Designing a minibinder against a DUF3467 protein

The target is a DUF3467 domain-containing protein from Nitrospirota, and the sequence used here may be a single domain of it. Its binding site is built mostly from strands, with loops contributing the rest, and offers a mix of charged groups, aromatic rings and exposed backbone.

Target sequence: MSDQAQEKHQLAGLDTRERGFSRPIAFEQGDGGYHAILRYETTRVVTTAHDTPGAALEELIRTLQGQGYSQLRSQLSVRGGTYLGSQEPWIEYPDPAQQPETPDGLISKFFAWFNRSPS

Starting binder, 70 residues long: GLPQFGPEEIDLYRNDPDFRAQYLEKLADYQQAVASGDEELIRQVEQIIRNFFEAYGRGARRRRRRAAQQ

Backbone model:
Amino acid sequence: MSDQAQEKHQLAGLDTRERGFSRPIAFEQGDGGYHAILRYETTRVVTTAHDTPGAALEELIRTLQGQGYSQLRSQLSVRGGTYLGSQEPWIEYPDPAQQPETPDGLISKFFAWFNRSPS
Amino acid sequence: GLPQFGPEEIDLYRNDPDFRAQYLEKLADYQQAVASGDEELIRQVEQIIRNFFEAYGRGARRRRRRAAQQ
């Protein structure tokens, strides 16, 4: 009865240690707009203020990706105080591009594939 | 209903404290949803648990693959 959250999303993916997680994302409305909030383990990640919950969620995603989270996806779960019954699509967020001058690992895999025949 | 444990989830529950902690939070949410009588909320929590099993399983398999390559 007391849960009056107007919009929530479920966020799932891999954390910085490649552990799977799935957590609700809440939004708090302050003077400057909406802040997206992830509470996970002992960590709390809070965005800056945005005009919409969607914009705040986008910042949260980028922040988490910058910290090393991967395979992130989200689903709208509550809107306008109504639970949506889990039929909303999951939105997938591509992992950030990897460094192009590549450590030996990526270059080695490419050259091993390219050079495999004559050795 | 509440998603059932398969063999993978049983093993994770017994041996992985992180899986266990995250699952128990969601079980509490499920119990609250049932107490509320809100069928849409119940279905939502059920799907959250299924998606959690899926995400955790992907991570666990990826970690095993990386460990085998070391």
């Amino acid at each position: 009865m007391s849960d009056q959250a107007q919009e929530k999303h479920q966020l799932a993916g891999l954390d910085t240690r490649e552990r799977g997680f799935s957590r609700p994302i809440a939004f708090e409305q302050g003077d400057g707009g909406y802040h997206a909030i992830l509470r996970y383990e002992t960590t709390r990640v809070v965005t800056t203020a945005h005009d919409t919950p969607g914009a705040a969620l986008e910042e949260l995603i980028r922040t988490l990706q910058g910290q090393g989270y991967s395979q992130l996806r989200s689903q709208l779960s509550v809107r306008g105080g109504t639970y949506l019954g889990s039929q909303e699509p999951w939105i997938e967020y591509p992992d950030p591009a990897q460094q192009p001058e590549t450590p030996d690992g990526l270059i080695s895999k490419f050259f091993a594939w390219f050079n495999r025949s004559p050795s | 209903g509440l998603p059932q444990f398969g063999p993978e989830e049983i093993d994770l529950y017994r041996n992985d404290p992180d899986f266990r902690a995250q699952y128990l939070e969601k079980l509490a949410d499920y119990q609250q949803a049932v107490a509320s009588g809100d069928e849409e909320l119940i279905r939502q929590v059920e799907q959250i648990i299924r998606n959690f099993f899926e995400a955790y399983g992907r991570g666990a398999r990826r970690r095993r693959r990386r460990a085998a390559q070391q």

The binder meets the site with its second and third helices. However plausible they seem, all structures and binding effects here are computed predictions, not measurements. Each mutant is made from the running best and compared with it, beginning with the starting binder.

Q: Does Gln47→Lys hurt the binder's predicted binding?

A: Yes, it hurts binding in the prediction. Gln47, on helix 3, hydrogen-bonds to the target's Gln75 and rests against its Ser86. The lysine mutant cannot be placed reliably, so its contacts are unknown. Lysine adds a charge and, unlike glutamine, cannot accept a hydrogen bond, which may make it a poor partner here. The starting binder remains the running best.

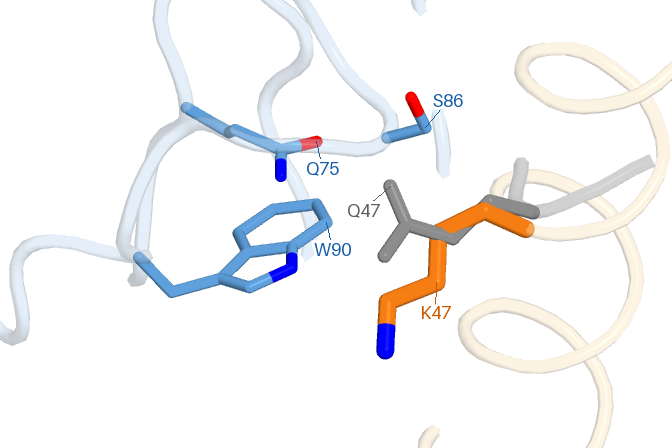
Gln47→Lys beside target Gln75, Ser86 and Trp90, with the old side chain in gray, the new one in orange and target residues in blue. These views use one predicted model apiece and draw its polar contacts as dashes; the description keeps to bonds found in a majority of the models.

Q: Is Gln44→Arg expected to strengthen the binder's hold on the target?

A: No, predicted binding gets weaker. Gln44, also on helix 3, lies against target Ser77 and hydrogen-bonds to its backbone. No dependable model of the arginine complex emerges, but a longer, positively charged side chain may be hard to fit so close to the strand. Gln44 stays.

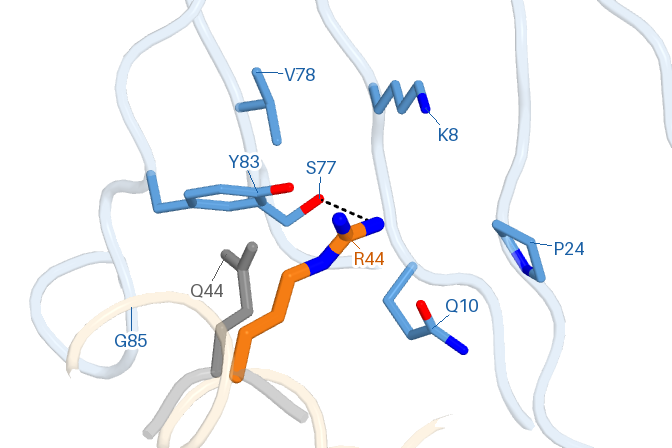
Gln44→Arg among target residues including Gln10, Ser77, Tyr83 and Gly85.

Q: Does Phe52→His damage modelled binding to the target?

A: It does; predicted binding suffers badly. Phe52 on helix 3 presses its ring against target Phe21 and Ser22. With histidine, the binder's position becomes uncertain. A smaller, more polar ring is probably a poor substitute in a hydrophobic contact, and the mutation is dropped.

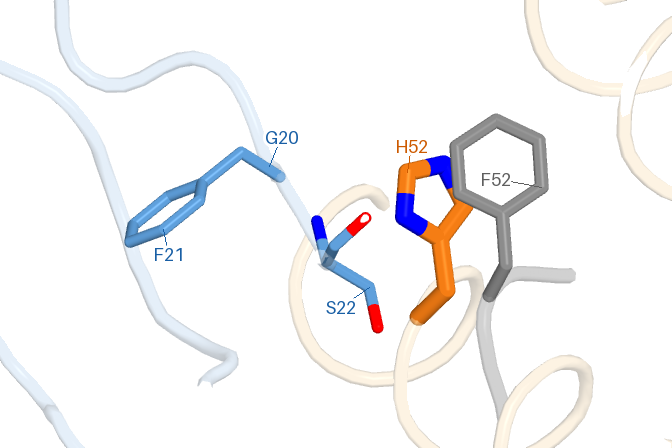
Phe52→His with target Gly20, Phe21 and Ser22.

Q: Is Leu41→Phe predicted to improve, impair or maintain binding?

A: It likely improves binding, by a large computed margin. Leucine and phenylalanine at this helix 3 position both sit against target Tyr83, but a flat aromatic ring may cover the tyrosine better than a branched chain does. Elsewhere, binder Glu40 comes into contact with the same tyrosine, while binder Glu54 loses its salt bridge to target Arg73. This mutant becomes the running best.

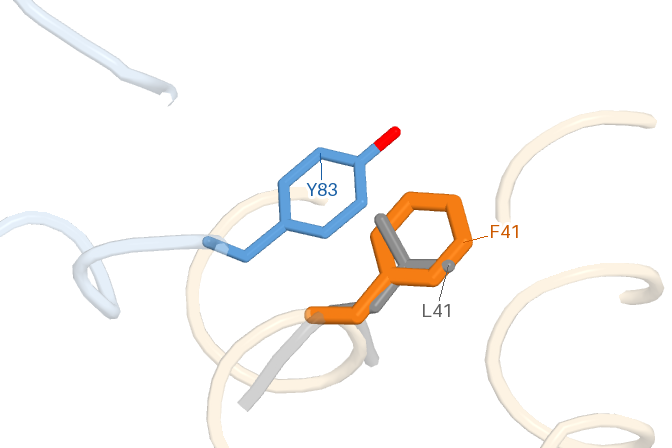
Leu41→Phe next to target Tyr83.

Q: Which direction does predicted binding move with Gln44→Asn?

A: Nowhere; the prediction stays about flat. In the running best, Gln44 touches target Ser77, Tyr83 and Gly85, and hydrogen-bonds to Gln75, Ser86 and the backbone of Gly85 and Ser86. The shorter asparagine still touches Tyr83 and Gly85 but makes none of these bonds. They may add little net benefit, since polar groups can bond to water instead. The running best keeps Gln44.

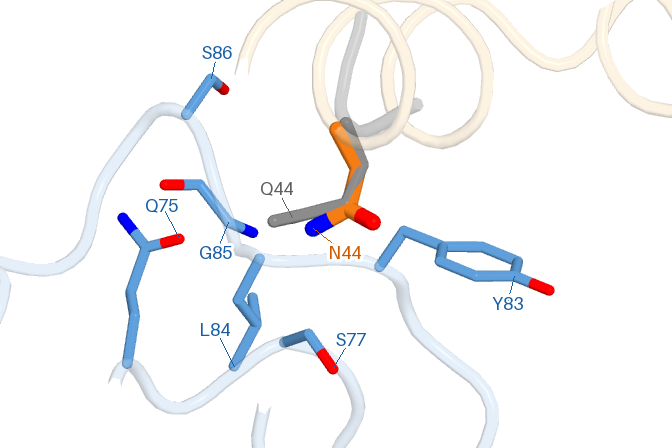
Gln44→Asn with target Gln75, Ser77 and the loop from Tyr83 to Ser86.

Q: Does Gln22→Arg hurt computed binding?

A: Yes, predicted binding is hurt severely. Gln22, on helix 2, hydrogen-bonds to the backbone of target Gly20 and leans on Phe21. Arginine keeps the backbone bond and adds salt bridges to target Asp15 and Glu41 and a hydrogen bond to Tyr40. However, it leaves Phe21 and brings its positive charge near target Arg19. Binder Glu25 also loses its salt bridge to target Arg23, and binder Phe52 its contact with target Ser22. Accommodating the larger side chain seems to cost more than its new bonds return. The mutation is discarded.

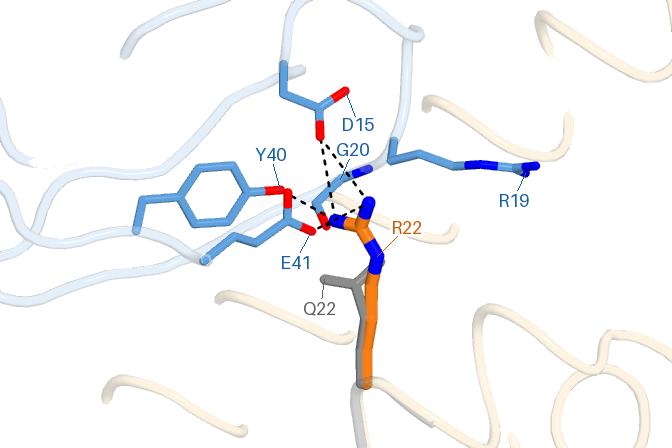
Gln22→Arg with target Asp15, Arg19, Gly20, Tyr40 and Glu41, the old binder superimposed on the new pose.

Q: Does Glu25→Lys strengthen the binder's modelled grip?

A: No, predicted binding gets much weaker. Glu25 on helix 2 forms a salt bridge with target Arg23. The mutant yields no trustworthy bound structure, but reversing the charge presumably turns that attraction into repulsion. Glu25 is retained.

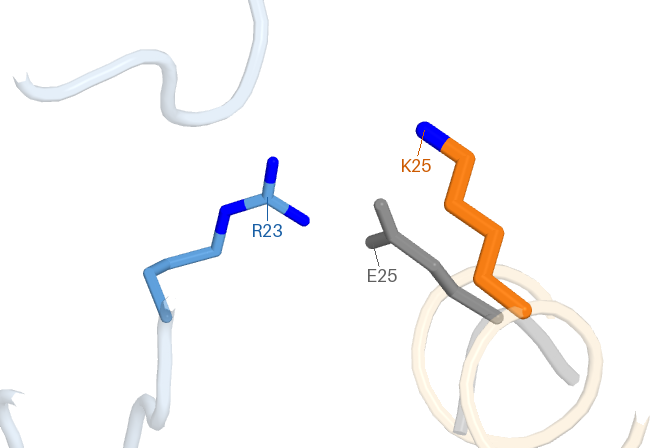
Glu25→Lys near target Arg23, with the mutant superimposed on the earlier design's pose.

Q: Is Arg63→Glu expected to damage binding to the target?

A: It is; modelled binding suffers greatly. Arg63, late in helix 3, hydrogen-bonds to the backbone of target Glu18 and lies along Glu18 and Arg19. Glutamate finds no lasting contact with the target. It is shorter, cannot donate that hydrogen bond and shares the charge of Glu18, any of which could contribute. Arg63 stays.

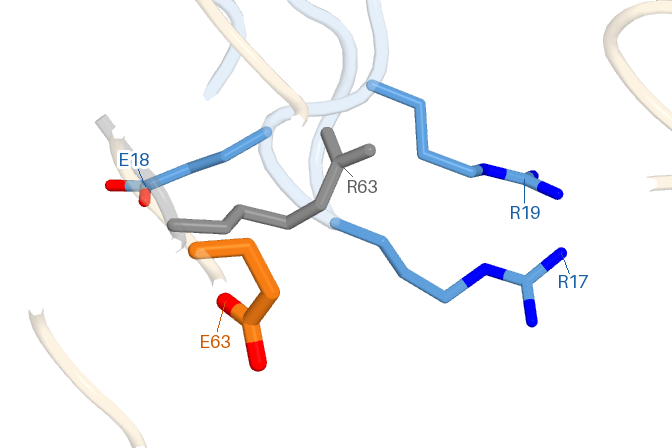
Arg63→Glu with target Arg17, Glu18 and Arg19.

Q: Should Gln22→His be expected to improve, impair or maintain binding?

A: It likely impairs binding, and the predicted loss is large. Glutamine reaches the backbone of target Gly20 while fitting against Phe21, whereas the histidine mutant has no reliable placement. A rigid ring may be unable to reproduce the fit of a slim, flexible amide. The running best is unchanged.

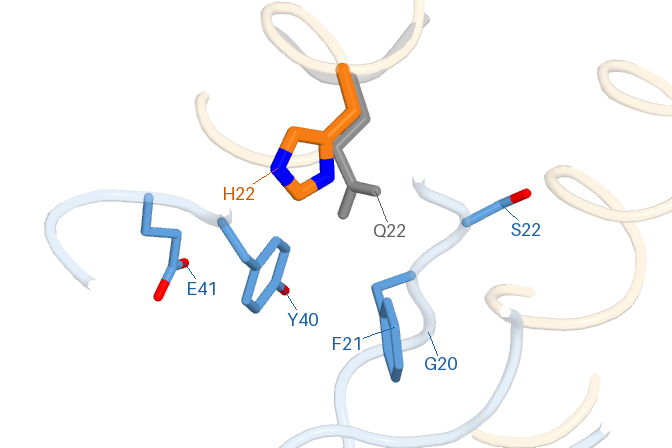
Gln22→His overlaid on the earlier design's pose, with target Gly20, Phe21, Ser22, Tyr40 and Glu41.

Q: Which way does computed binding move with Asp18→His?

A: Upward, in the prediction. The binder's Asp18, on helix 2, touches target Arg19 but holds a negative charge close to target Glu41. Histidine keeps the Arg19 contact and hydrogen-bonds to both residues, so the gain plausibly comes from trading a repulsion for favorable polar contacts. Binder Tyr56 also reaches target Arg19, while binder Arg62 leaves target Leu14. His18 joins Phe41 in the new running best.

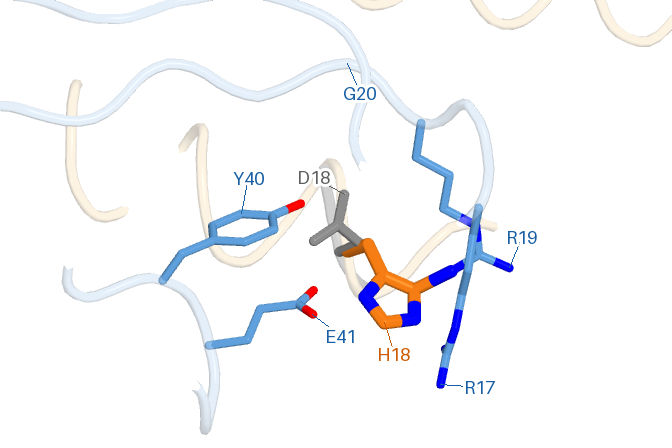
Asp18→His with target Arg17, Arg19, Gly20, Tyr40 and Glu41.

Q: Does Arg43→Asn hurt the binder's predicted binding?

A: No, computed binding is essentially unchanged. Arg43 on helix 3 only grazes target Gly85 and Ser86, and asparagine makes no consistent contact, so there appears to be little to lose. Binder Glu40 slips away from target Gly85 without evident cost. The mutation is not carried forward.

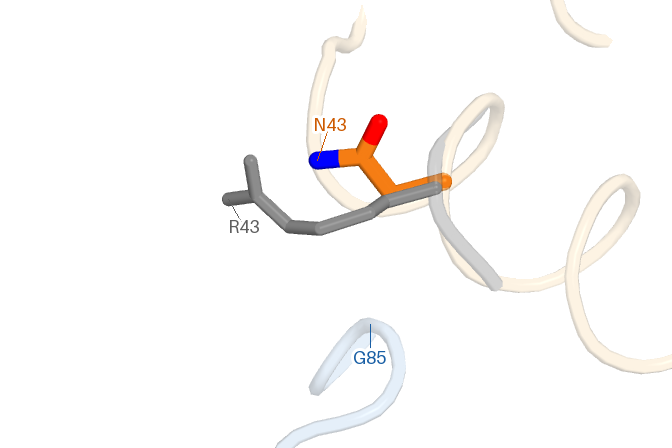
Arg43→Asn near target Gly85.

Q: Is Glu40→Thr predicted to strengthen how the binder holds on?

A: No, modelled binding stays roughly where it was. Glu40 on helix 3 rests on target Tyr83 and Gly85, while threonine rests on Tyr83 and Leu84. Binder Arg62 also regains its contact with target Leu14. The two ways of meeting this loop seem about equivalent, and the running best keeps Glu40.

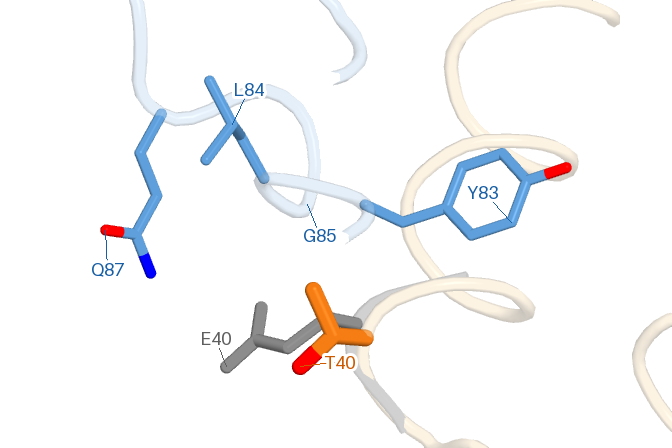
Glu40→Thr with target Tyr83, Leu84, Gly85 and Gln87.

Q: Does Glu40→Gly damage computed binding?

A: It doesn't; predicted binding is stable. Glycine removes the side chain that lay against target Tyr83 and Gly85, leaving only a faint touch. That suggests the glutamate contributes little, even though it sits at the interface. The running best stands.

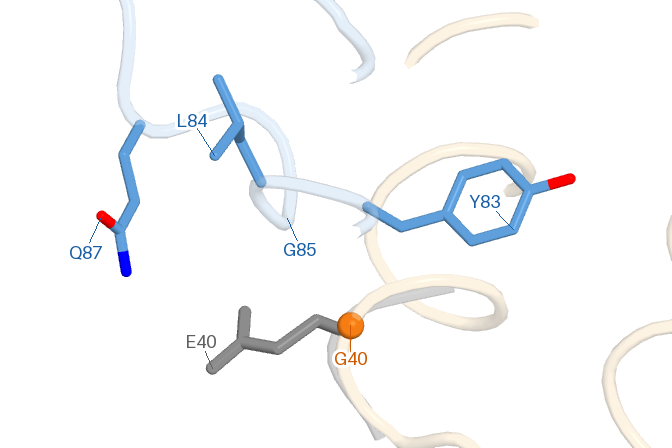
Glu40→Gly beside target Tyr83, Leu84, Gly85 and Gln87.

Q: Is Glu25→Asp predicted to improve, impair or maintain binding?

A: It likely maintains binding, according to the prediction. Aspartate is shorter than glutamate but still forms the salt bridge with target Arg23. Elsewhere, binder Arg62 stops resting against target Glu18. Set beside the lysine mutant, this suggests that charge matters more than length at position 25. With no gain to keep, Glu25 remains.

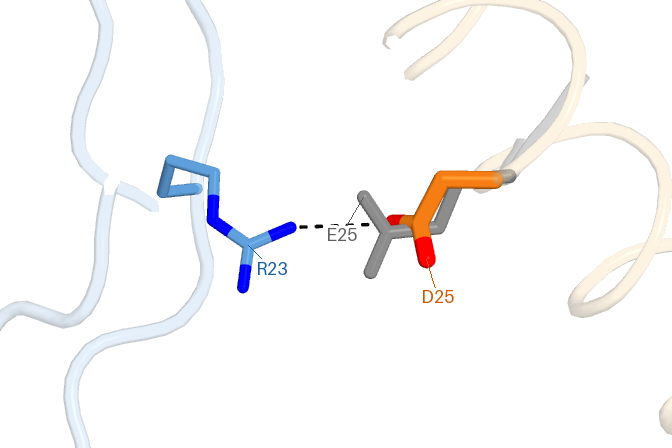
Glu25→Asp next to target Arg23.

Q: Which direction does modelled binding move with Gln22→Tyr?

A: Downward, and the predicted drop is steep. In the running best, Gln22 hydrogen-bonds to the backbone of target Gly20 and Ser22 and touches Phe21. The tyrosine complex is too uncertain to read. Arginine, histidine and tyrosine are all bulkier than glutamine and lack its amide, which points to a spot with strict demands on size and hydrogen-bond geometry. Gln22 stays.

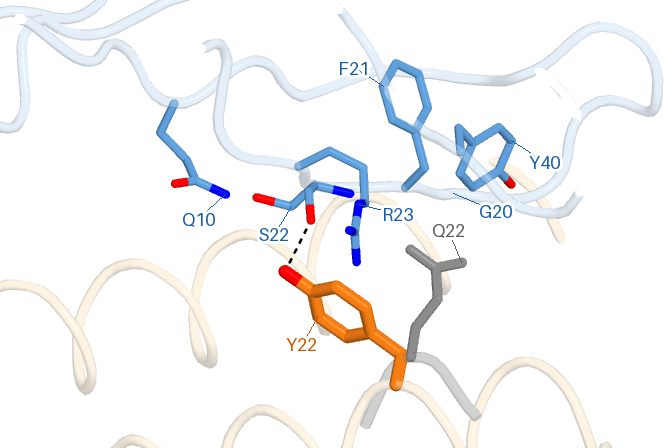
Gln22→Tyr with target Gln10, Gly20 through Arg23, and Tyr40.

Q: Is Arg66→His expected to hurt binding?

A: No, predicted binding is about the same. Arg66, near the end of helix 3, forms a salt bridge with target Glu18, and histidine replaces it with a hydrogen bond to the same residue. Either the new bond compensates or the bridge is worth little. The running best keeps Arg66.

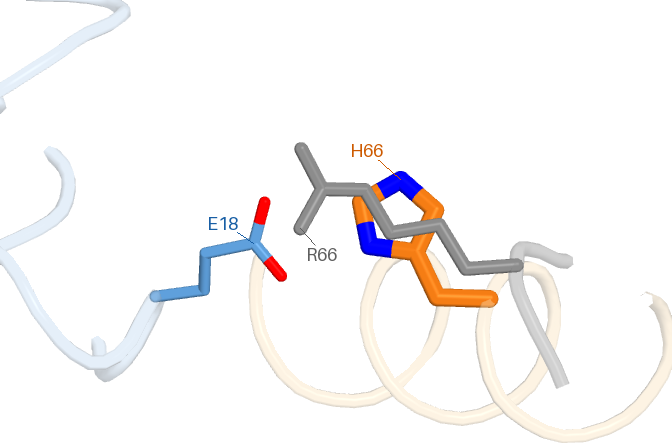
Arg66→His beside target Glu18.

Q: Does Ala55→Leu strengthen the binder's predicted hold on the target?

A: Yes, it strengthens modelled binding. Ala55 on helix 3 scarcely reaches target Gly13, Leu14 and Gly20. Leucine settles against target Ala12, Gly13 and Arg73, probably filling space that alanine leaves empty. The gain comes despite binder Glu40 losing contact with target Gly85 and binder Arg62 no longer lying against target Glu18. Leu55 is carried into the running best.

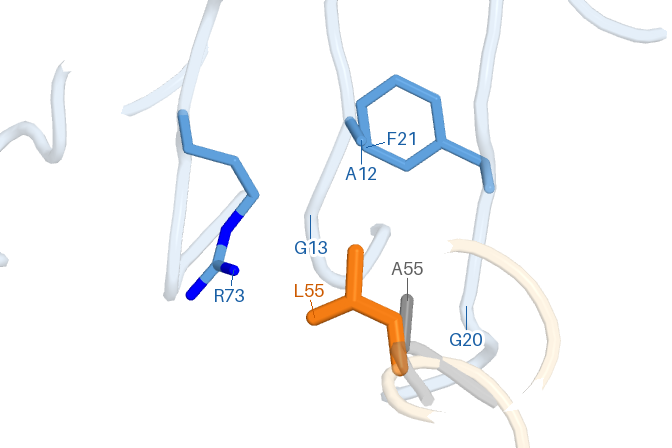
Ala55→Leu with target Ala12, Gly13, Gly20, Phe21 and Arg73.

Q: Does Arg66→Asn damage predicted binding to the target?

A: It doesn't; computed binding holds steady. Asparagine gives up the salt bridge and only brushes target Glu18. Together with the histidine mutant, this implies that the bridge adds little, perhaps because water weakens charge pairs at the edge of an interface. The mutation is not kept.

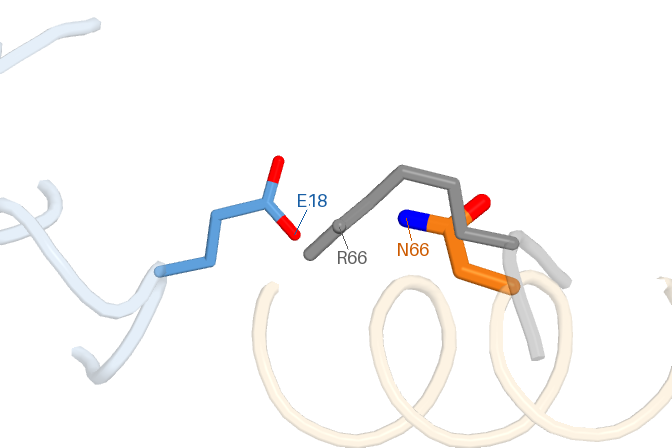
Arg66→Asn near target Glu18.

The best design overall is the starting binder with Asp18→His/Leu41→Phe/Ala55→Leu. It is predicted to bind far better than the start, and its interface is modelled with confidence.

Final sequence: GLPQFGPEEIDLYRNDPHFRAQYLEKLADYQQAVASGDEEFIRQVEQIIRNFFELYGRGARRRRRRAAQQ

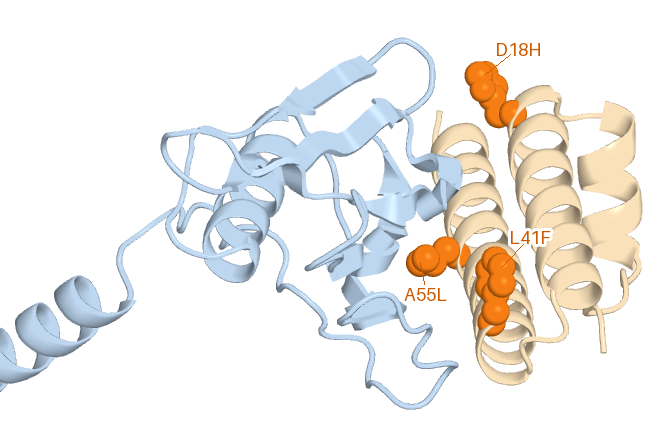
The whole final complex, with the target in pale blue, the binder in pale orange and the side chains that differ from the start as orange spheres.

On helix 2 of the binder, the predictions favor closely matched polar side chains. Position 22 does best as glutamine, bonding to the target backbone at Gly20 and Ser22. Position 25 calls for a negative charge opposite target Arg23, from either glutamate or aspartate. At position 18, histidine suits the neighborhood of target Arg19 and Glu41 better than aspartate does.

On helix 3, they favor substantial hydrophobic side chains: Phe41 against target Tyr83, Phe52 against target Phe21 and Ser22, and Leu55 against target Ala12, Gly13 and Arg73. They also support keeping Gln47, which bonds to target Gln75 and Trp90 in the final design, and Arg63, which bonds to the backbone of target Glu18. Binder positions 40, 43 and 66 tolerate the replacements tried, and position 44 accepts either glutamine or asparagine.

What the predictions advise against in the binder is arginine or a ring at 22, lysine at 25 or 47, arginine at 44, a polar ring such as histidine at 52, and an acidic side chain at 18 or 63.